Client: The target is the PRC-barrel domain-containing protein from Chloroflexota bacterium: MRPESAHLNEKIMVNGRIHLPSHQPASVEVQRGMKIVVTDGKEVGFVGGVVVNSHSDEVTCILLCHLPVTAVYRLIPIHLIARVEAETIYLNMQFDDLETLAAHSPI

The starting nanobody, numbered sequentially, is: QVKLEESGGGLVQAGRSLRLSCAASEHFSSLFFIGWFRQAPGKERESVAVIVIRNGTISYADSVKGRFTISRDNAKKTLYLQMNSLKPEDTAVYYCAAQRQDDIEPISWGQGTQVTVSS

In silico complex, binder last:
């Protein structure tokens, strides 16, 4: 299997809805520009977009446009999102764990 | 893509002030972010000051906090950077940069304006 065939299974959108089973409401819209914070409340960046599986139409990751802003985003899998409130996405991660996330050059 | 044109760079003595301007081709309401970046010789381009339009959040690099102020005039579609207490380490090409809110596209960059701070 060549890596290029995996790219055909994903697309990037600026917004999307995610499912968070323990959240109220469980279906939540994620929009480009929403703030992203880690467990101690540190603001680490903003939503750059969402990754959608082309076959299931499910959002699988959100893209972190980190501070300072660069052309490289980090992929945050949906299961690492604790909640979404007041235009802010709260992660189930510590700041130091962000470096473990895969990098993506969306453009 | 958004078209961006910087102006206001020049040679200035350390401790003095300079104001940069950036004219944008679109209203700021259409943008994800707009901001100032800089690149010194031999270094990577770095963020200086950025406005995220959706919520108005302003982010500064630690090295410029308290000295630089980003601002905008929405009617004129113009972004500003007020640079006070300039240091030789602020010497760089300064770029205006933006990305549209509703499209996945590369960051749009201006051509840059040189700022040189002499000791």
């Amino acid at each position: 299997m060549r890596p290029e065939s995996a790219h055909l299974n994903e697309k990037i959108m600026v917004n999307g809805r995610i499912h968070l089973p323990s959240h109220q409401p469980a279906s939540v819209e994620v929009q480009r520009g929403m703030k992203i914070v880690v467990t101690d409340g540190k603001e680490v960046g903003f939503v750059g977009g969402v990754v959608v599986n082309s076959h299931s139409d499910e959002v699988t990751c959100i893209l972190l446009c980190h501070l300072p802003v660069t052309a490289v985003y980090r992929l945050i899998p949906i299961h690492l999102i604790a909640r979404v409130e007041a235009e802010t996405i709260y992660l189930n991660m510590q700041f130091d764990d962000l470096e473990t996330l895969a990098a993506h050059s969306p453009i | 893509q958004v078209k961006l044109e910087e102006s206001g760079g020049g040679l200035v003595q350390a401790g003095r002030s300079l104001r940069l301007s950036c004219a944008a081709s679109e209203h700021f309401s259409s943008l994800f972010f707009i901001g100032w970046f800089r690149q010194a010789p031999g270094k990577e381009r770095e963020s200086v000051a950025v406005i995220v339009i959706r919520n108005g959040t302003i982010s500064y690099a630690d090295s410029v906090k308290g000295r630089f102020t980003i601002s905008r005039d929405n009617a004129k579609k113009t972004l500003y950077l007020q640079m006070n207490s300039l240091k030789p380490e602020d010497t760089a090409v300064y770029y205006c940069a933006a990305q549209r809110q509703d499209d996945i596209e590369p960051i749009s960059w201006g051509q840059g304006t040189q700022v040189t701070v002499s000791s």

Consultant: All structures and binding effects here are computed predictions, and experiments might show something different.

Client: The first design is p.Ile107Leu, in the binder's CDR3, where isoleucine rests against target Ala71. What is the expected outcome?

Consultant: Binding is likely impaired relative to the parent, meaning the best design so far. Leucine still reaches target Ala71, but binder Gln101 rearranges its contacts with target Arg32, so the altered branching may shift the loop. Only improvements are carried forward, so the starting sequence remains the parent.

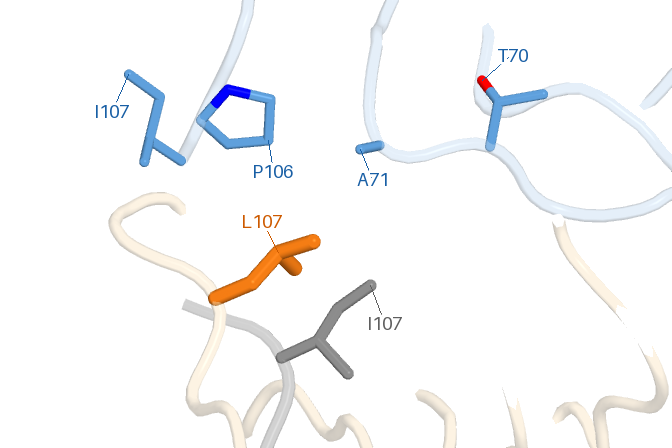
The p.Ile107Leu site, with the old side chain gray, the new one orange, and target Thr70, Ala71, Pro106 and Ile107 blue. Throughout, dashed lines are the polar contacts of just the one model drawn; the text goes by what most predictions agree on, which may be fewer bonds.

Client: Binder Arg100 hydrogen-bonds to target Arg32 through its backbone. How would you characterise p.Arg100His?

Consultant: Unfavourable: predicted binding suffers. Histidine keeps that bond, but neighbouring binder Gln101 loses its hold on target Arg32. A side chain can apparently matter indirectly, perhaps by shaping its loop.

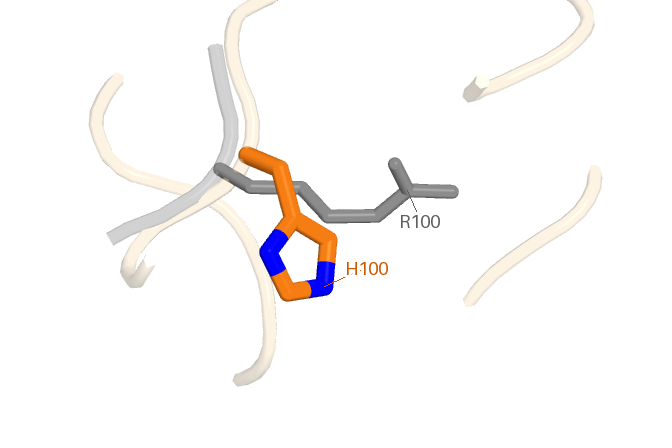
The p.Arg100His site, with no target residue near enough to be drawn.

Client: Binder Ser59 grazes target Leu67, and binder Gln99 hydrogen-bonds to target Tyr73. Is p.Ser59Ala with p.Gln99Tyr neutral?

Consultant: No, it is predicted to be detrimental. Alanine settles against target Leu67, but the tyrosine only brushes target Arg32, Tyr73 and Pro106. The lost hydrogen bond may contribute, though the two mutations cannot be separated here.

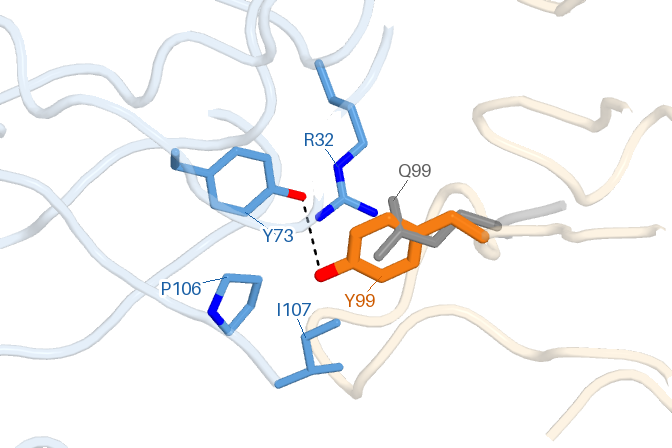
The p.Gln99Tyr site with target Arg32, Tyr73, Pro106 and Ile107.

Client: Will p.Ser59Tyr, at that CDR2 serine beside target Leu67, let the binder engage more strongly?

Consultant: No, about as strongly in the model. Tyrosine hydrogen-bonds to target Glu43 and lies against target Phe46 and Leu67. The added contacts bring no clear benefit, and the parent stays.

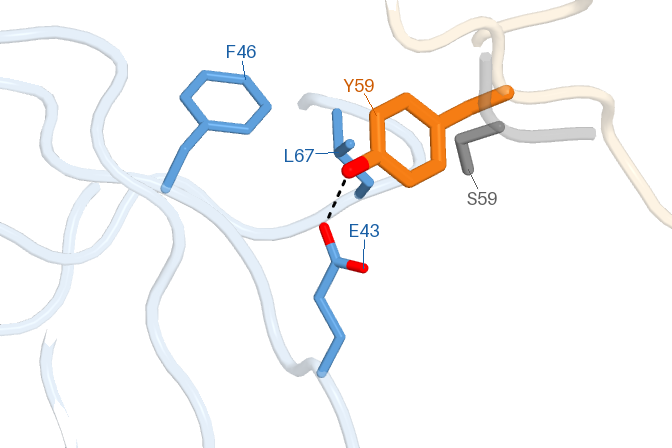
The p.Ser59Tyr site with target Glu43, Phe46 and Leu67.

Client: In CDR3, binder Ile104 sits on target Ile12, Met13 and Val14, while binder Glu105 skims target Ile107. Quick check on p.Ile104Asn with p.Glu105Leu: gain, loss, or wash?

Consultant: A predicted wash, so neither is kept. Asparagine hydrogen-bonds to the backbone of target Ile12, and leucine finds no lasting contact. A polar bond replaces hydrophobic packing, but either mutation could be masking the other's effect.

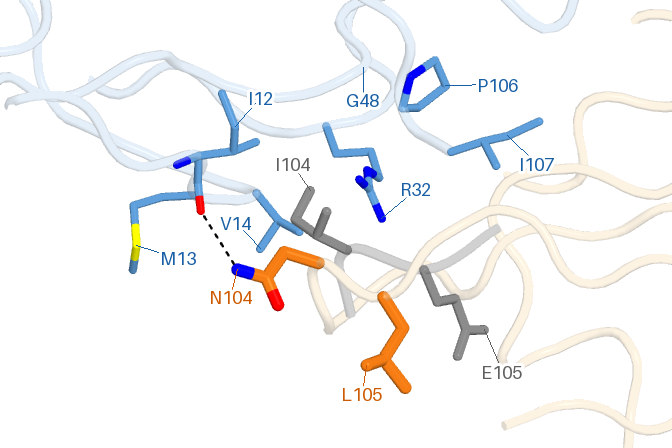
The p.Ile104Asn and p.Glu105Leu sites, with target residues including Ile12, Met13, Val14 and Ile107.

Client: Binder Phe33 in CDR1 contacts target Val69, and binder Thr57 in CDR2 contacts target Phe46. What should I expect from p.Phe33Asp with p.Thr57Asn?

Consultant: Binding is likely to be severely impaired relative to the parent. The binder cannot be placed reliably, so there are no new contacts to interpret. Putting a charge against a hydrophobic surface is a plausible cost, but the threonine replacement may matter too.

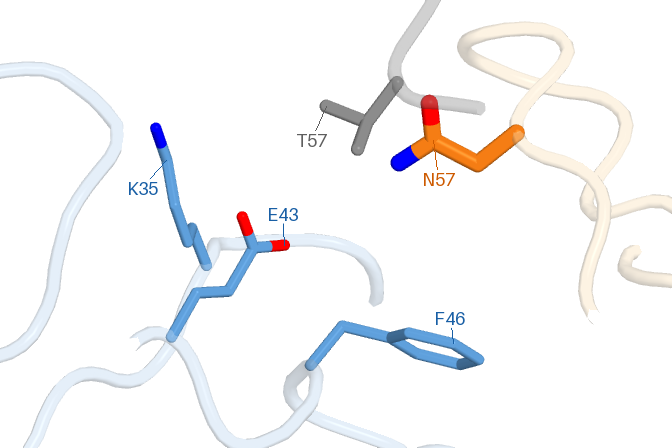
The p.Thr57Asn site with target Lys35, Glu43 and Phe46.

Client: Binder Val52 leans on target Phe46, while binder Gln101 lies along target Arg32 and hydrogen-bonds to its backbone. What is the effect of p.Val52Pro with p.Gln101Asn?

Consultant: Unfavourable: modelled binding suffers. Proline hardly reaches target Phe46, and asparagine only grazes target Val14 and Arg32. The shorter amide probably cannot span the gap, and proline may distort CDR2. Either could account for the loss.

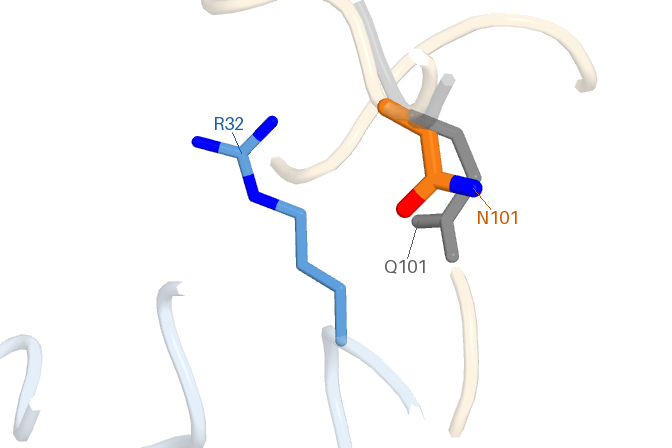
The p.Gln101Asn site with target Arg32.

Client: Is p.Ile107Val neutral, given that the binder's isoleucine touches target Ala71?

Consultant: No, the prediction is detrimental. Valine loses target Ala71 and only brushes the target's own Ile107. Since leucine also falls short, both the length and the branching of isoleucine seem to matter.

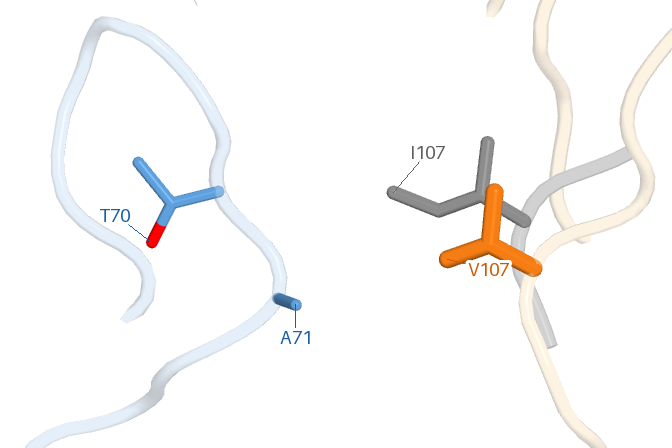
The p.Ile107Val site with target Thr70 and Ala71.

Client: Binder Arg100 and Gln101 both hydrogen-bond with target Arg32. Will p.Arg100Glu with p.Gln101Trp make the binder engage more strongly?

Consultant: No, less strongly, as computed. Both new residues bond to target Arg32 through their backbones, and tryptophan rests against it, but glutamate forms no salt bridge. The glutamine's bond to the target backbone is gone, and binder Phe32 and Arg54 lose some packing, suggesting a disturbance beyond CDR3.

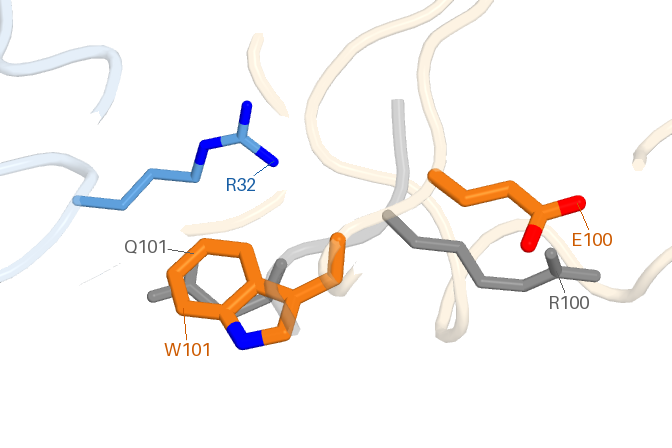
The p.Arg100Glu and p.Gln101Trp sites with target Arg32.

Client: Binder Arg54 in CDR2 hydrogen-bonds to target Gln31, touches target Gly33 and forms a salt bridge with target Glu87. Binder Ser59 skims target Leu67. Is p.Arg54Lys with p.Ser59Asp a gain, loss, or wash?

Consultant: A predicted loss. Lysine bonds to the backbone of target Arg32 and gives up the arginine's partners, while aspartate lies against nonpolar target Leu67 and Pro68. Positive charge alone may not replace arginine's broad bonding group, and the aspartate may also be poorly suited.

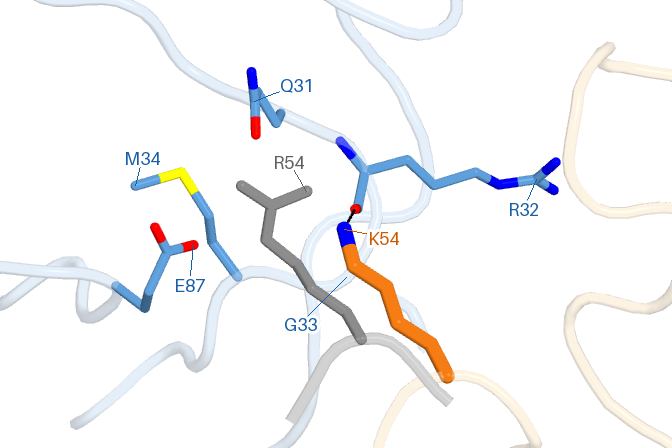
The p.Arg54Lys site with target Gln31, Arg32, Gly33, Met34 and Glu87.

Client: Binder Phe32 in CDR1 nestles among target Arg32, Gly33, Phe46, Gly48 and Cys65. What is the expected outcome of p.Phe32Met?

Consultant: Binding is likely improved, and this design becomes the parent. Methionine keeps only target Arg32 and Phe46, but other residues gain: binder Phe33 meets target Phe46, binder Val52 meets target Leu67, and binder Thr57 hydrogen-bonds to target Glu43. A slimmer hydrophobic side chain may let CDR1 and CDR2 seat better.

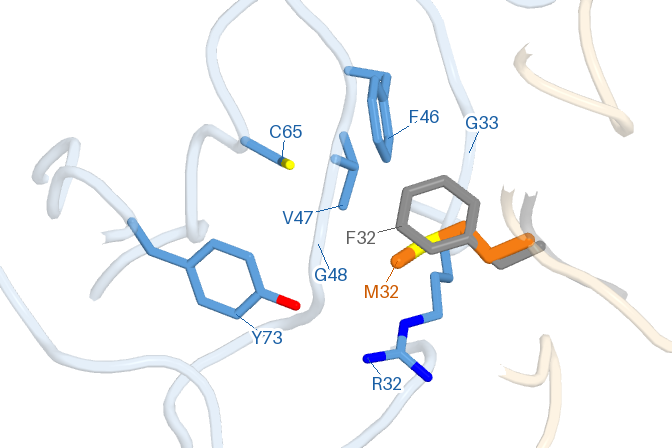
The p.Phe32Met site, with target residues including Arg32, Gly33, Phe46, Gly48 and Cys65.

Client: In this parent, binder Phe33 touches target Phe46 and binder Thr57 bonds to target Glu43. How would you characterise p.Phe33Tyr with p.Thr57Gly?

Consultant: Unfavourable: binding is expected to suffer. Tyrosine contacts target Phe46 and Val69, but glycine has no stable partner, and binder Val52 loses target Leu67. Removing the threonine's hydrogen bond is a plausible cause, though the tyrosine cannot be cleared.

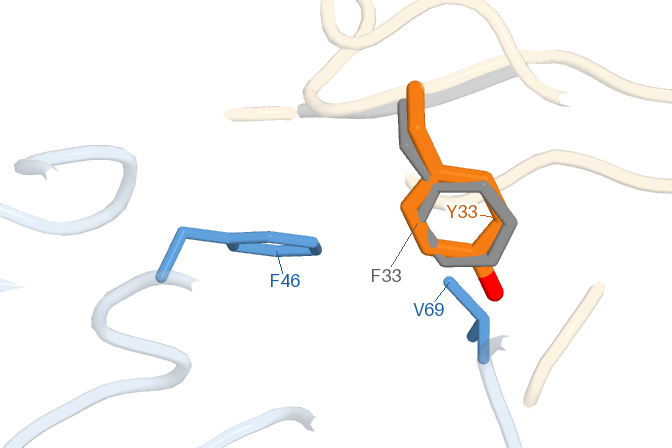
The p.Phe33Tyr site with target Phe46 and Val69.

Client: Is p.Thr57Val with p.Ser59Thr neutral? Binder Thr57 has that bond to target Glu43, and binder Ser59 now rests on target Leu67.

Consultant: No, it is predicted to be highly detrimental. No dependable bound arrangement emerges, so contacts cannot explain the result. Valine resembles threonine in shape but lacks the hydroxyl that suits a glutamate, which may matter, as may the added branch at binder position 59.

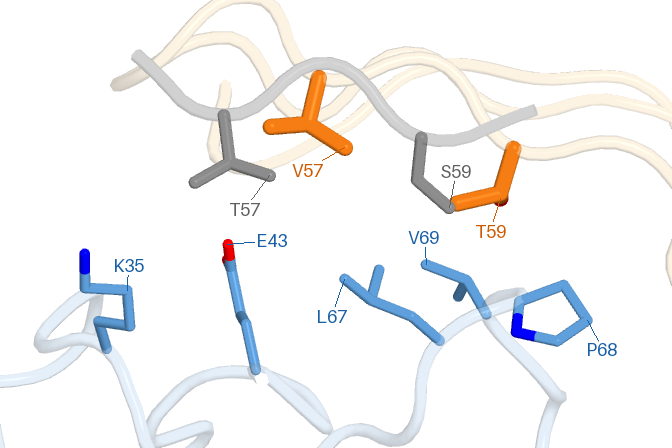
The p.Thr57Val and p.Ser59Thr sites with target Lys35, Glu43, Leu67, Pro68 and Val69.

Client: Binder Met32 contacts target Arg32 and Phe46, and binder Ile104 contacts target Ile12 and Val14. Will p.Met32Phe with p.Ile104Gly strengthen engagement?

Consultant: No, modelled engagement is weaker. Phenylalanine regains its original contacts, but binder Phe33 and Val52 lose their added packing, and glycine scarcely reaches target Val14. The reversion undoes an earlier gain, so the glycine's own share is unclear.

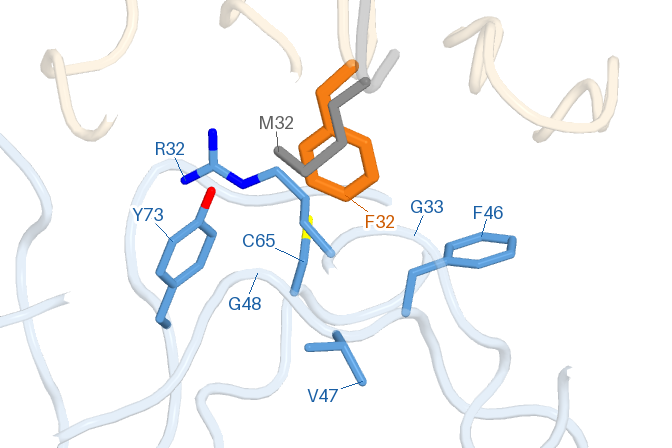
The p.Met32Phe site, with target residues including Arg32, Gly33, Phe46, Gly48 and Cys65.

Client: What about p.Ile104Asn alone, replacing the isoleucine on target Ile12 and Val14: gain, loss, or wash?

Consultant: A computed loss. Asparagine hydrogen-bonds to target Arg32 and the backbone of target Ile12, but the hydrophobic packing goes, and binder Pro106 leaves target Ile107. This patch seems to prefer a nonpolar partner. The earlier wash involves both p.Glu105Leu and a different parent, and either might explain the difference.

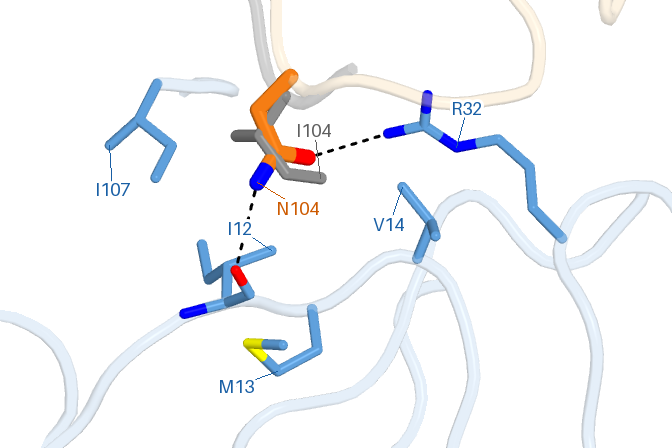
The p.Ile104Asn site with target Ile12, Met13, Val14, Arg32 and Ile107.

Client: Binder Gln99 hydrogen-bonds to target Tyr73. What do you expect from p.Gln99Leu?

Consultant: Binding is likely impaired relative to the parent. Leucine makes only glancing contact with target Arg32 and Tyr73. Like the tyrosine tried there, it may fit between these polar groups less well than a flexible amide does.

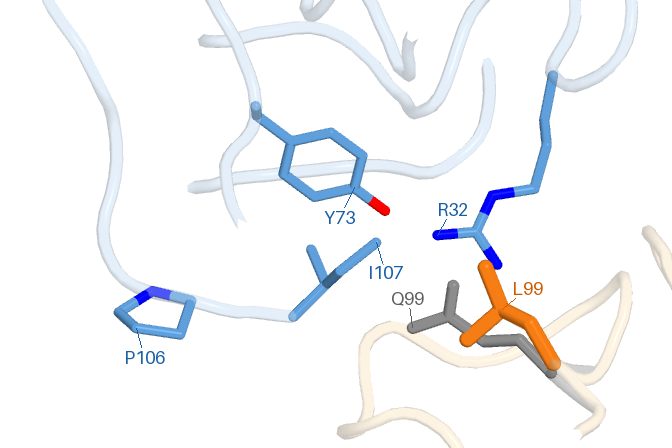
The p.Gln99Leu site with target Arg32, Tyr73, Pro106 and Ile107.

Client: Binder Gln101 lies against target Arg32, hydrogen-bonding through both backbone and side chain. What is the effect of p.Gln101Phe?

Consultant: Unfavourable: predicted binding suffers. Phenylalanine keeps the packing and its own backbone bond, but its ring cannot bond to the target backbone. Binder Phe33 also loses target Phe46. Together with the asparagine and tryptophan designs, this suggests a need for an amide with glutamine's reach.

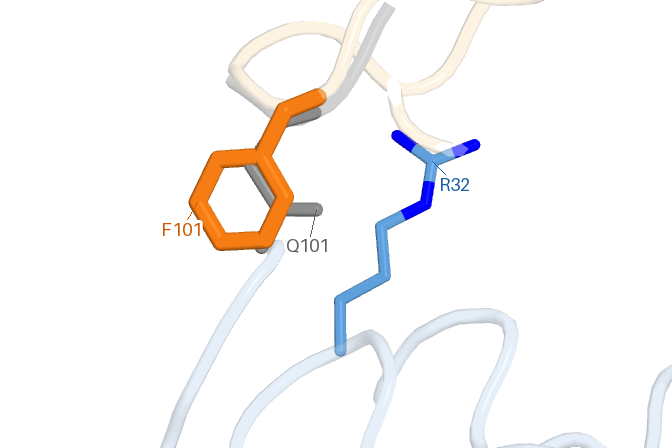
The p.Gln101Phe site with target Arg32.

Client: Binder Met32 touches target Arg32 and Phe46, and binder Phe33 also touches target Phe46. Is p.Met32Ile with p.Phe33Leu neutral?

Consultant: No, it is predicted to be beneficial, and both mutations are kept. Isoleucine contacts target Arg32, Gly33 and Phe46, while leucine holds on to target Phe46. Compact aliphatic side chains may fit better around that ring, though neither can be credited alone. The gain comes despite binder Gln99 losing its bond to target Tyr73 and binder Ser47 leaving target Pro68.

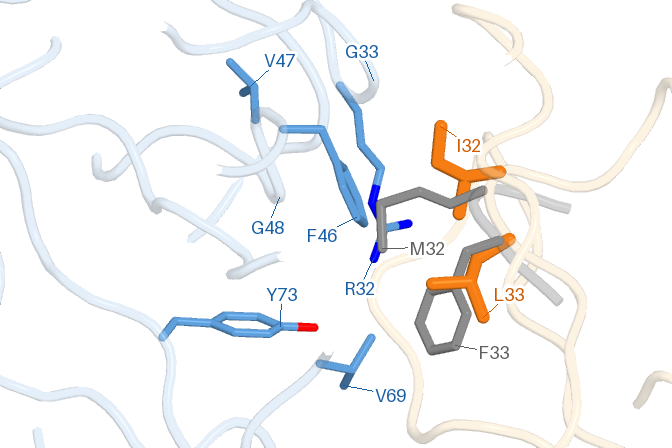
The p.Met32Ile and p.Phe33Leu sites, with target residues including Arg32, Gly33, Phe46 and Val69.

Client: Which design is best overall?

Consultant: That one, which differs from the start by p.Phe32Ile and p.Phe33Leu. It is predicted to bind far better than the starting nanobody, and its interface is modelled with confidence. Its sequence is: QVKLEESGGGLVQAGRSLRLSCAASEHFSSLILIGWFRQAPGKERESVAVIVIRNGTISYADSVKGRFTISRDNAKKTLYLQMNSLKPEDTAVYYCAAQRQDDIEPISWGQGTQVTVSS

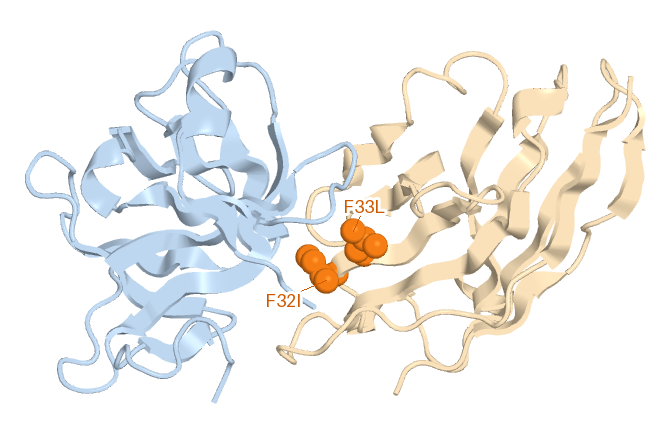
The whole final complex, with the target pale blue, the binder pale orange and the side chains that differ from the start as orange spheres.

Client: What does this target want from a binder?

Consultant: The predictions favor hydrophobic cover over target Phe46, Leu67 and Val69. Binder Ile32 and Leu33 outperform the original aromatic pair there, supported by binder Val50, Val52 and Ser59 and framework Phe37 and Ser47. In CDR3, they favor isoleucine at binder position 104, against target Ile12, Met13 and Val14, and keeping binder Ile107.

Among polar contacts, they favor binder Arg54 facing target Gln31 and Glu87, and binder Thr57 facing target Glu43, although both are replaced only in paired mutations. Target Arg32 is held by the backbones of binder Arg100 and Asp103 and the side chain of binder Gln101. Glutamine is also preferred at binder position 99, even though the best design lacks its bond to target Tyr73.

The predictions argue against aromatic or shorter residues at binder position 101, histidine at 100, and small or polar residues at 104. The largest predicted losses come from replacing binder Thr57 alongside either p.Phe33Asp or p.Ser59Thr. Extra contacts alone are a poor guide, since a side chain that touches less of the target can apparently let its neighbours fit better.